Recognition of a globin-sensor domain by a helical minibinder

The surface covered by the binder on its target, a globin-sensor domain-containing protein, centred on a helix with exposed nonpolar side chains. Around it lay charged residues, a loop rich in proline and histidine, and the target's N-terminal segment. The binder was an 81-residue chain with three helices.

Target sequence: MAQVIDWPGRMQELADFVGLDQDGLELIQATREVVLAHGEELTASVYDNFLEFPESRRFFTDEHGDVNEDRLTRRKHSLMRWLRGSIDFQMDEDYPIRVLAMGIVHSHPPLHRSHLGSVPARFMIGTISYIQSAVADLLRREMDDPDLAMRAAAAWNKMLMLQLDIMLAGYVNEVPNEPVAGGPQYTGPGAE

Starting binder sequence: SEEEEDEELMDYLTRVAKDMIEFLVEEFDITDPEDLLFYLRLLLKAIMPKAKGKDAKRNKKQKKKALKQFRKLIKNYLKNN

Nothing was measured in a laboratory: all structures and outcomes were computed predictions. A script chose the mutations, and each variant was built on and compared with the best design so far, called the baseline.

1. The A46K mutant was predicted to bind the target more avidly than the starting design. Ala46, in the binder's second helix, had offered only a backbone hydrogen bond to target Trp7. Lysine kept that bond, lay against target Trp7, Leu100 and Gly170, and hydrogen-bonded to the backbone of Ala169 and Val172. Its length probably mattered, supplying a nonpolar stem and a polar tip that reached groups inaccessible to alanine. This variant became the baseline.

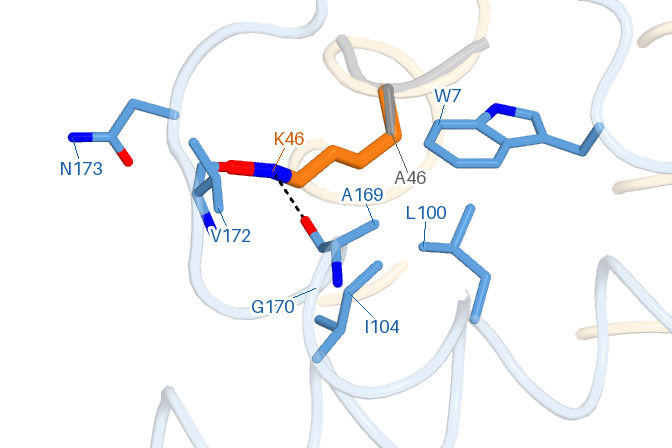
A46K, with the old side chain in gray, the new one in orange, and target residues including Trp7, Leu100, Ala169, Gly170 and Val172 in blue. Only one of the repeated predictions is pictured each time, with dashes for its possible hydrogen bonds; only those that persist from model to model count as bonds in the text.

2. Swapped into the baseline, F38H and P49K boosted predicted binding. Binder Phe38 had rested on target His108, whereas histidine hydrogen-bonded to the backbone of Pro109 and met Leu111. In a binder loop, Pro49 had touched only target Ile5; lysine ran alongside Ala2 through Ile5, bonded to the Ala2 backbone and paired its own backbone with that of Gln3. Proline lacks an amide hydrogen, so its removal may have eased this pairing. Binder Leu9 and Tyr12 also gained contact with the target's N-terminus, while binder Asp55 lost it. Both mutations were carried forward, their separate contributions unknown.

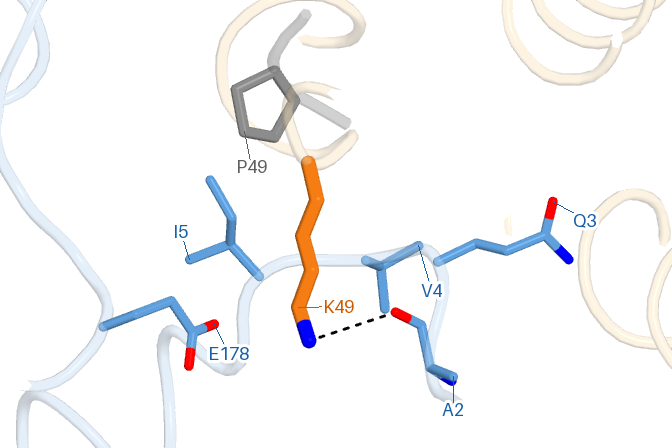
P49K beside target Ala2, Gln3, Val4 and Ile5.

3. Following E27P and Y39N, the complex showed impaired binding in the prediction. Proline in the binder's first helix gave up the salt bridge from Glu27 to target Arg81 and may also have strained the helix. Binder Asn39 preserved a hydrogen bond to the backbone of target His108, but lost the tyrosine's packing against Ile104, Val105, His108 and Pro110. Either loss could explain the result, and neither mutation was kept.

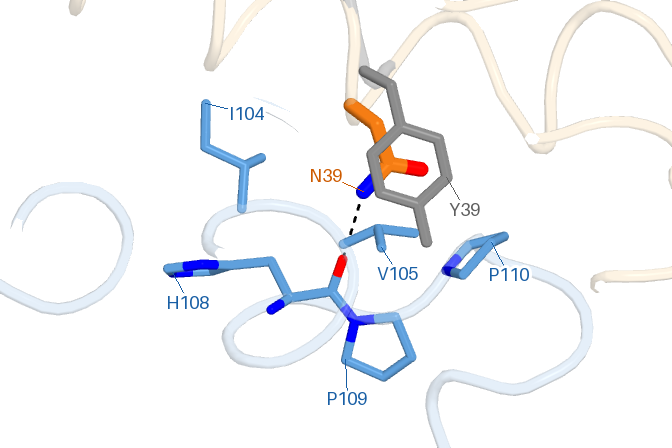
Y39N with target Ile104, Val105, His108 and Pro110.

4. The mutant carrying I30S and I47T was expected to bind less avidly than the baseline. Binder loop residue 30 only grazed the target in either form. Threonine at binder position 47 retained the backbone pairing with target Ile5 and the contact with Val4, but no longer reached Ile97. A smaller, more polar side chain plausibly suited this nonpolar spot less well, although an effect of serine on the loop could not be excluded. The baseline stood.

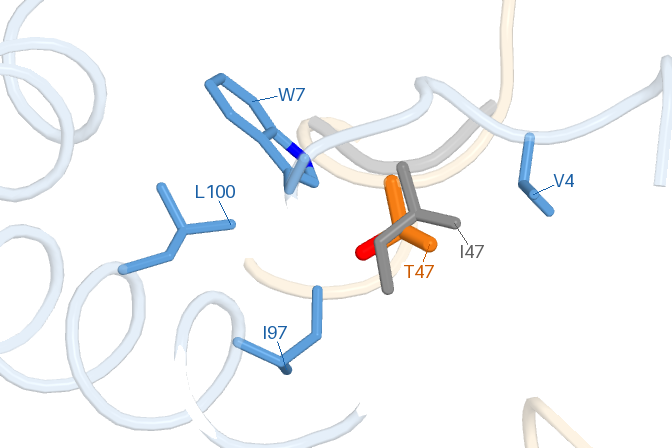
I47T among target Val4, Trp7, Ile97 and Leu100.

5. Introduced together, F23V and E34Q impaired modelled binding. The ring of binder Phe23 had spanned target Arg98, Ala101 and Met102, while valine reached only Arg98. Binder residue 34 remained at the fringe, near target Leu111. Reduced coverage of the target helix seemed the likelier cause, though the mutations were not tested apart. Both were discarded.

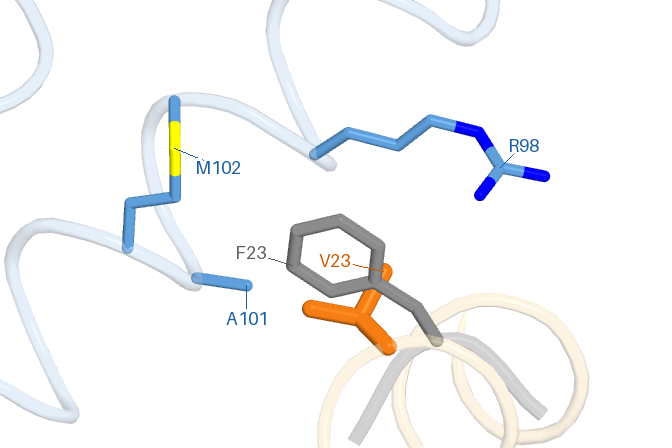
F23V facing target Arg98, Ala101 and Met102.

6. Following D19S and K46H, predicted binding was essentially unchanged. Serine removed the negative charge that binder Asp19 had held near target Asp94. Histidine at binder position 46 kept the backbone bond to target Trp7, lay against Leu100, Ile104 and Gly170, and hydrogen-bonded to the backbone of Gly170 and Val172. It appeared able to do much of the lysine's work, but the variant was not adopted.

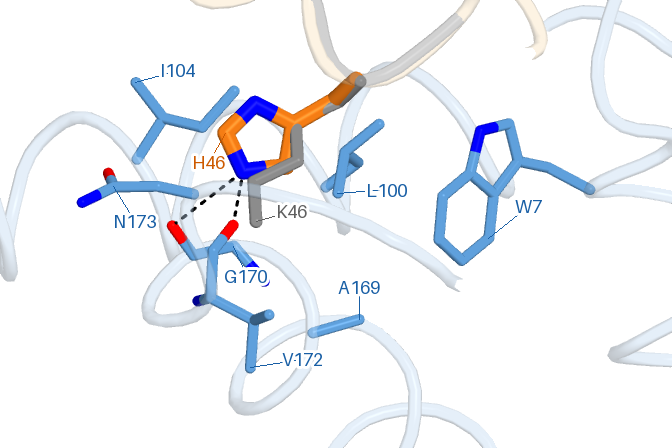
K46H with target Trp7, Leu100, Ile104, Gly170 and Val172.

7. The D35Q and L43V double mutant was predicted to bind much as the baseline did. Binder Gln35 lost the aspartate's hydrogen bond to target His112 but held on to Pro110 and the Leu111 backbone. Binder Leu43 had nestled against target Ile97, Leu100 and Ile104, and the shorter valine only skimmed that patch. The contacts did not explain why this retreat cost so little. Neither mutation was retained.

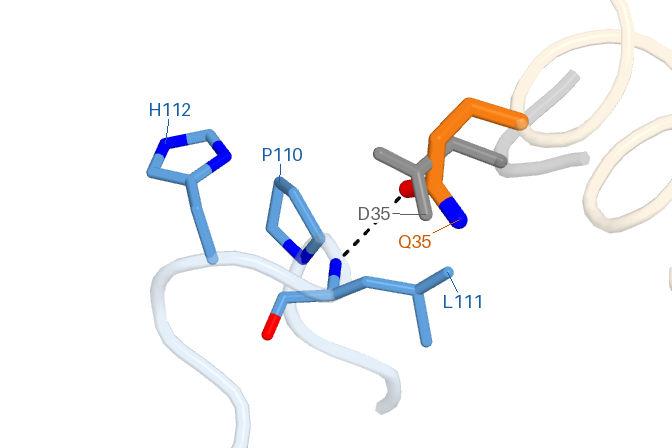
D35Q beside target Pro110, Leu111 and His112.

8. Swapped in alone, D19N did not appreciably alter computed binding. Asparagine, a neutral counterpart of aspartate, removed the like-charge pairing with target Asp94 and made only glancing contact there. The apparent repulsion was therefore probably a minor burden, perhaps because the neighbouring binder Arg15 offset it. The baseline kept Asp19.

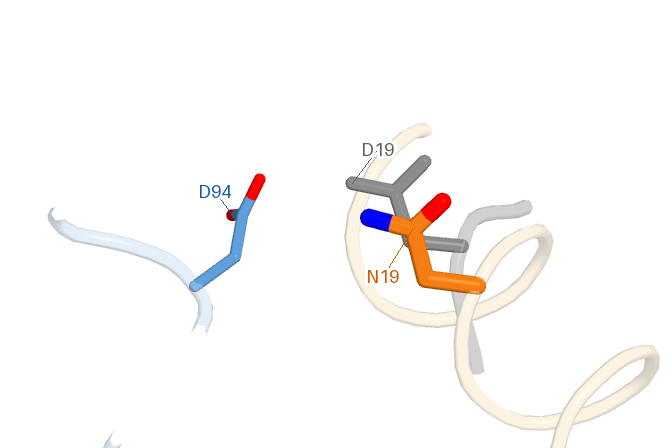
D19N near target Asp94.

9. After D35Y and R58W, the complex showed weaker predicted binding. Binder Tyr35 lay along target Pro110, Leu111 and His112, exchanging the aspartate's hydrogen bonds for a bond to the His112 backbone. Trp58, in the binder's third helix, settled against target Gln3. Meanwhile binder Tyr39 lost contact with target Pro110, and binder Leu9 with target Gln3. The bulky newcomers may thus have displaced existing partners more than they extended the interface. Both were dropped.

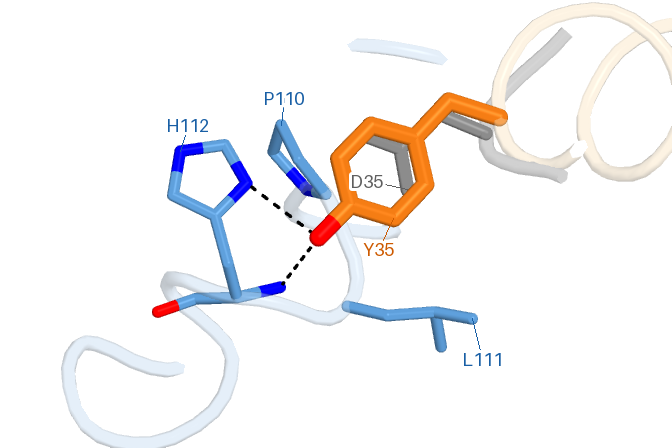
D35Y alongside target Pro110, Leu111 and His112.

10. The mutant bearing M20I and E27Q was expected to bind more avidly than the baseline. Binder Ile20 covered the same target residues as methionine had, Ile97, Arg98 and Ala101, with a less flexible side chain. Binder Gln27 gave up the salt bridge to target Arg81, but hydrogen-bonded to the Ser78 backbone and lay against Trp82 as well as Arg81. Binder Asp29 switched its salt bridge from target Arg74 to Arg81, and binder Asp19 gained one with target Arg98. Either firmer packing or the rearranged polar network could have helped. Both mutations entered the baseline.

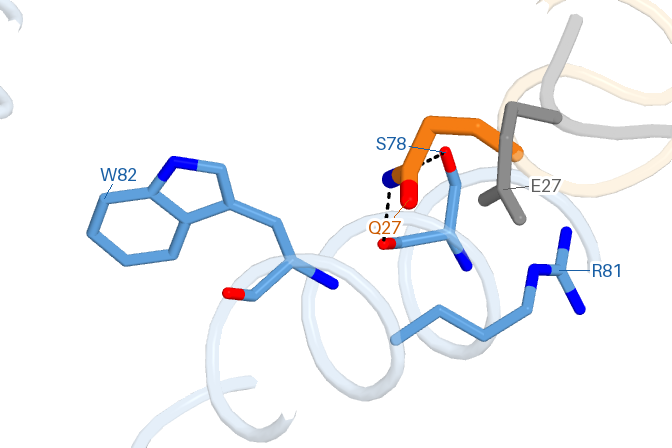
E27Q with target Ser78, Arg81 and Trp82.

11. Placed in this new baseline, E5L and L42R left predicted binding about the same. Binder Leu5 made a backbone hydrogen bond to target Gln3. Binder Arg42 preserved the leucine's contacts with target Ile104 and His108 and added a hydrogen bond to His108. Its aliphatic stem apparently stood in for leucine, while the new bond may only have repaid the cost of shedding water. Neither mutation was carried forward.

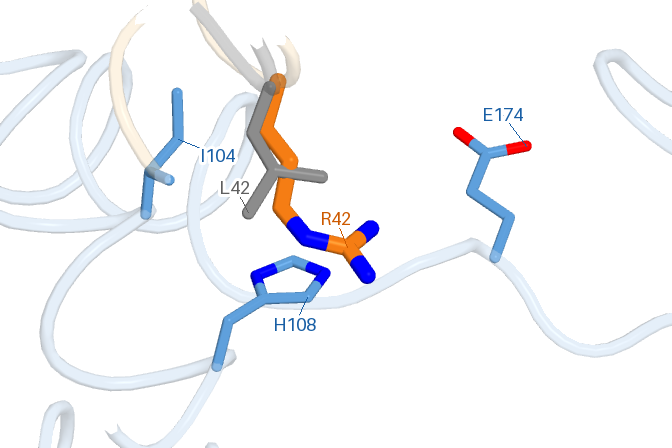
L42R beside target Ile104 and His108.

12. Following H38Y and Y39T, the complex showed little change in modelled binding. Threonine at binder position 39 surrendered close packing against target Ile104, Val105 and His108, along with the bond to the His108 backbone. The new tyrosine at binder position 38 lost the histidine's hold on target Pro109 and Leu111, but covered His108 and Pro110. One ring may have compensated for the other, helped by new contacts from binder Asp32 and Asp35 to target His112. The baseline was retained.

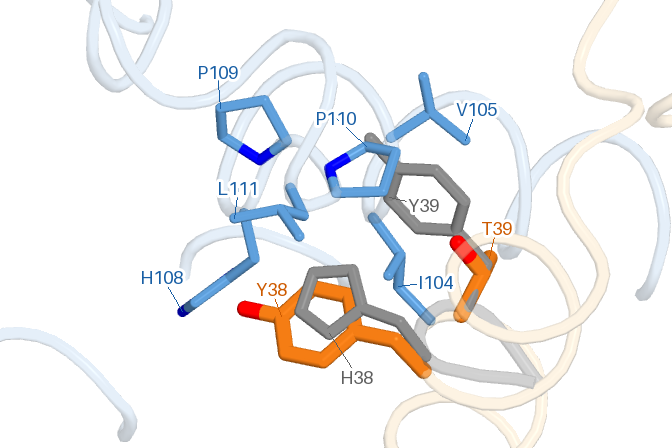
H38Y and Y39T with target Ile104, Val105 and His108 through Leu111.

13. The F23E and Y39M double mutant was predicted to bind less avidly than the baseline. Binder Glu23 touched target Arg98 but left Ala101 and Met102, as valine had done. Binder Met39 met only target Pro110, abandoning Ile104, Val105 and His108. Both mutations stripped an aromatic ring from a largely nonpolar surface, so either could have been responsible, and both were set aside.

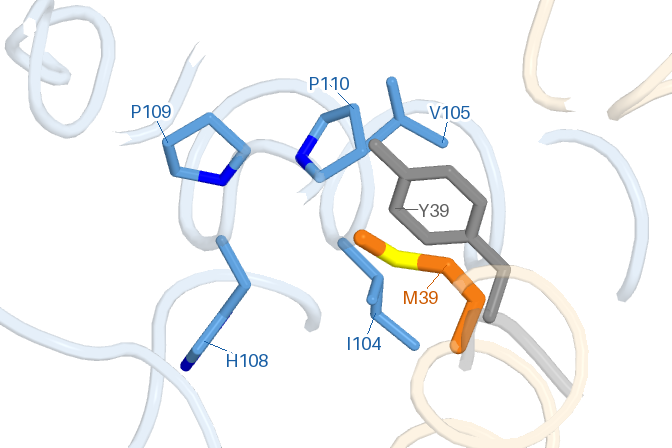
Y39M near target Ile104, Val105, His108 and Pro110.

14. Swapped into the baseline, L42F and K46Y made no clear difference to computed binding. Binder Phe42 took over the leucine's contacts with target Ile104 and His108. Binder Tyr46 kept the backbone bond to target Trp7, lay against Leu100, Ile104, Gly170 and Asn173, and hydrogen-bonded to His108 and the Gly170 backbone. Together with the histidine variant, this suggested that position 46 depended more on reach and hydrogen bonding than on positive charge. The binder kept Leu42 and Lys46.

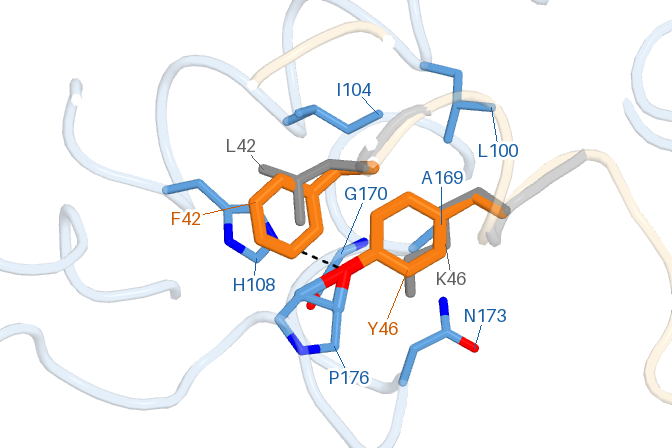
L42F and K46Y with target Leu100, Ile104, His108, Gly170 and Asn173.

15. Following L9I and L43R, predicted binding was severely impaired. Binder Ile9 kept contact with target Gln3 but lost Met1. Binder Arg43 lost the leucine's contact with target Leu100 and lodged among Ile97, Ala101 and Ile104, hydrogen-bonding to the Ile97 backbone. That bond was unlikely to repay the cost of placing a charge in such nonpolar surroundings. Since valine had been tolerated here, charge or bulk seemed the likely problem, although L9I may have contributed. The variant was rejected.

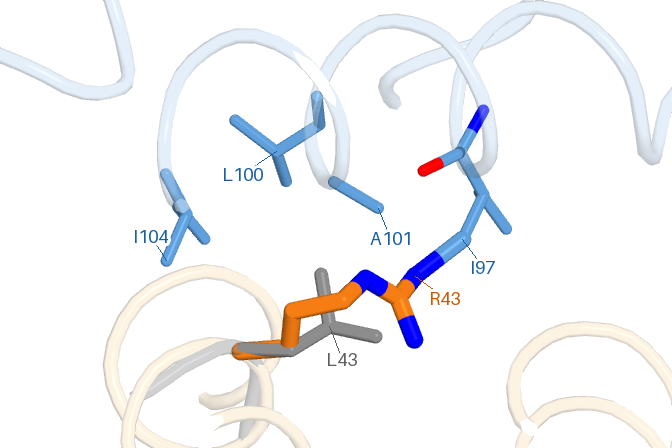
L43R among target Ile97, Leu100, Ala101 and Ile104.

16. The mutant with E5K and E8A was expected to bind about as well as the baseline. Before and after mutation, these residues early in the binder's first helix merely brushed target Gln3 and Met1, respectively. Reversing one charge and removing the other probably mattered little at so loose an edge. Neither mutation was kept.

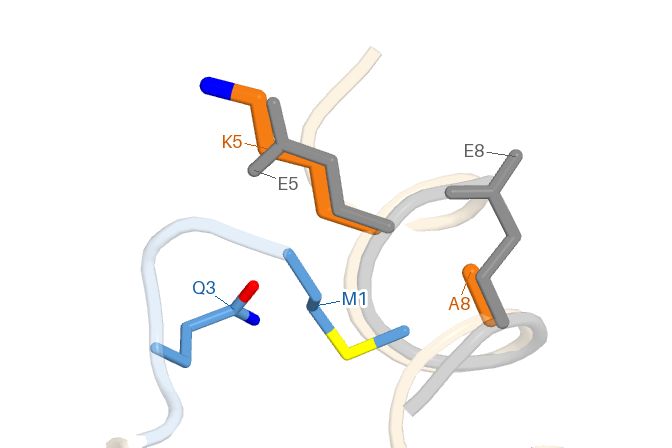
E5K and E8A near target Met1 and Gln3.

17. Introduced alone, R15A did not noticeably alter predicted binding. Binder Arg15 had formed salt bridges with target Glu93 and Asp94, whereas alanine made no lasting contact. These bridges seemed to contribute little net stability, as is common where water competes for charged groups. The baseline was left as it was.

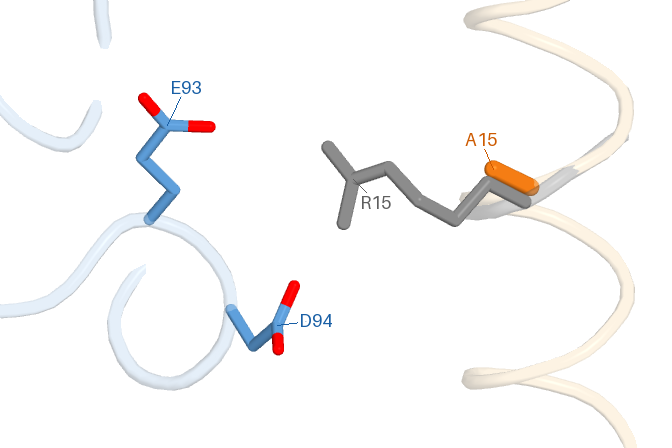
R15A opposite target Glu93 and Asp94.

The best design overall was variant 10, which carried M20I, E27Q, F38H, A46K and P49K. It was predicted to bind far better than the starting design, and its interface was modelled with confidence.

Final binder sequence: SEEEEDEELMDYLTRVAKDIIEFLVEQFDITDPEDLLHYLRLLLKKIMKKAKGKDAKRNKKQKKKALKQFRKLIKNYLKNN

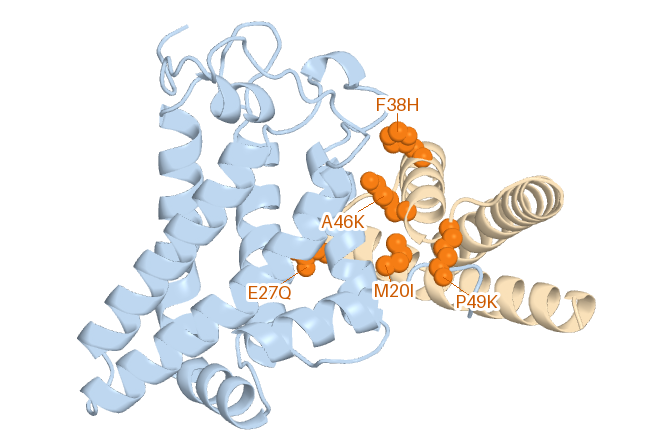
The final complex, with the target in pale blue, the binder in pale orange and the side chains that differ from the start as orange spheres.

The predictions favored a binder that covered the target helix from Ile97 to Val105 with nonpolar side chains: isoleucine at binder positions 20 and 47, phenylalanine at 23, and leucine or valine at 43. They also favored an aromatic ring against target His108, supplied by binder Tyr39 or apparently by a tyrosine at 38. The clearest single preference was at binder position 46, for a side chain long enough to cross target Leu100 and hydrogen-bond to the backbone near Gly170; lysine served, as seemingly did histidine and tyrosine. Around this core, the favored binder had Gln27 beside target Ser78 and Trp82, His38 at the target's Pro109 loop, and Lys49 along its N-terminal backbone. Most of these preferences were inferred from paired mutations.

The predictions disfavored, above all, the variant with arginine at binder position 43. They also weighed against variants that removed the ring at 23, shrank the isoleucines at 30 and 47, combined proline at 27 with asparagine at 39, or added large aromatics at 35 and 58. Altering the peripheral charges at binder positions 5, 8, 15 and 19 made little predicted difference.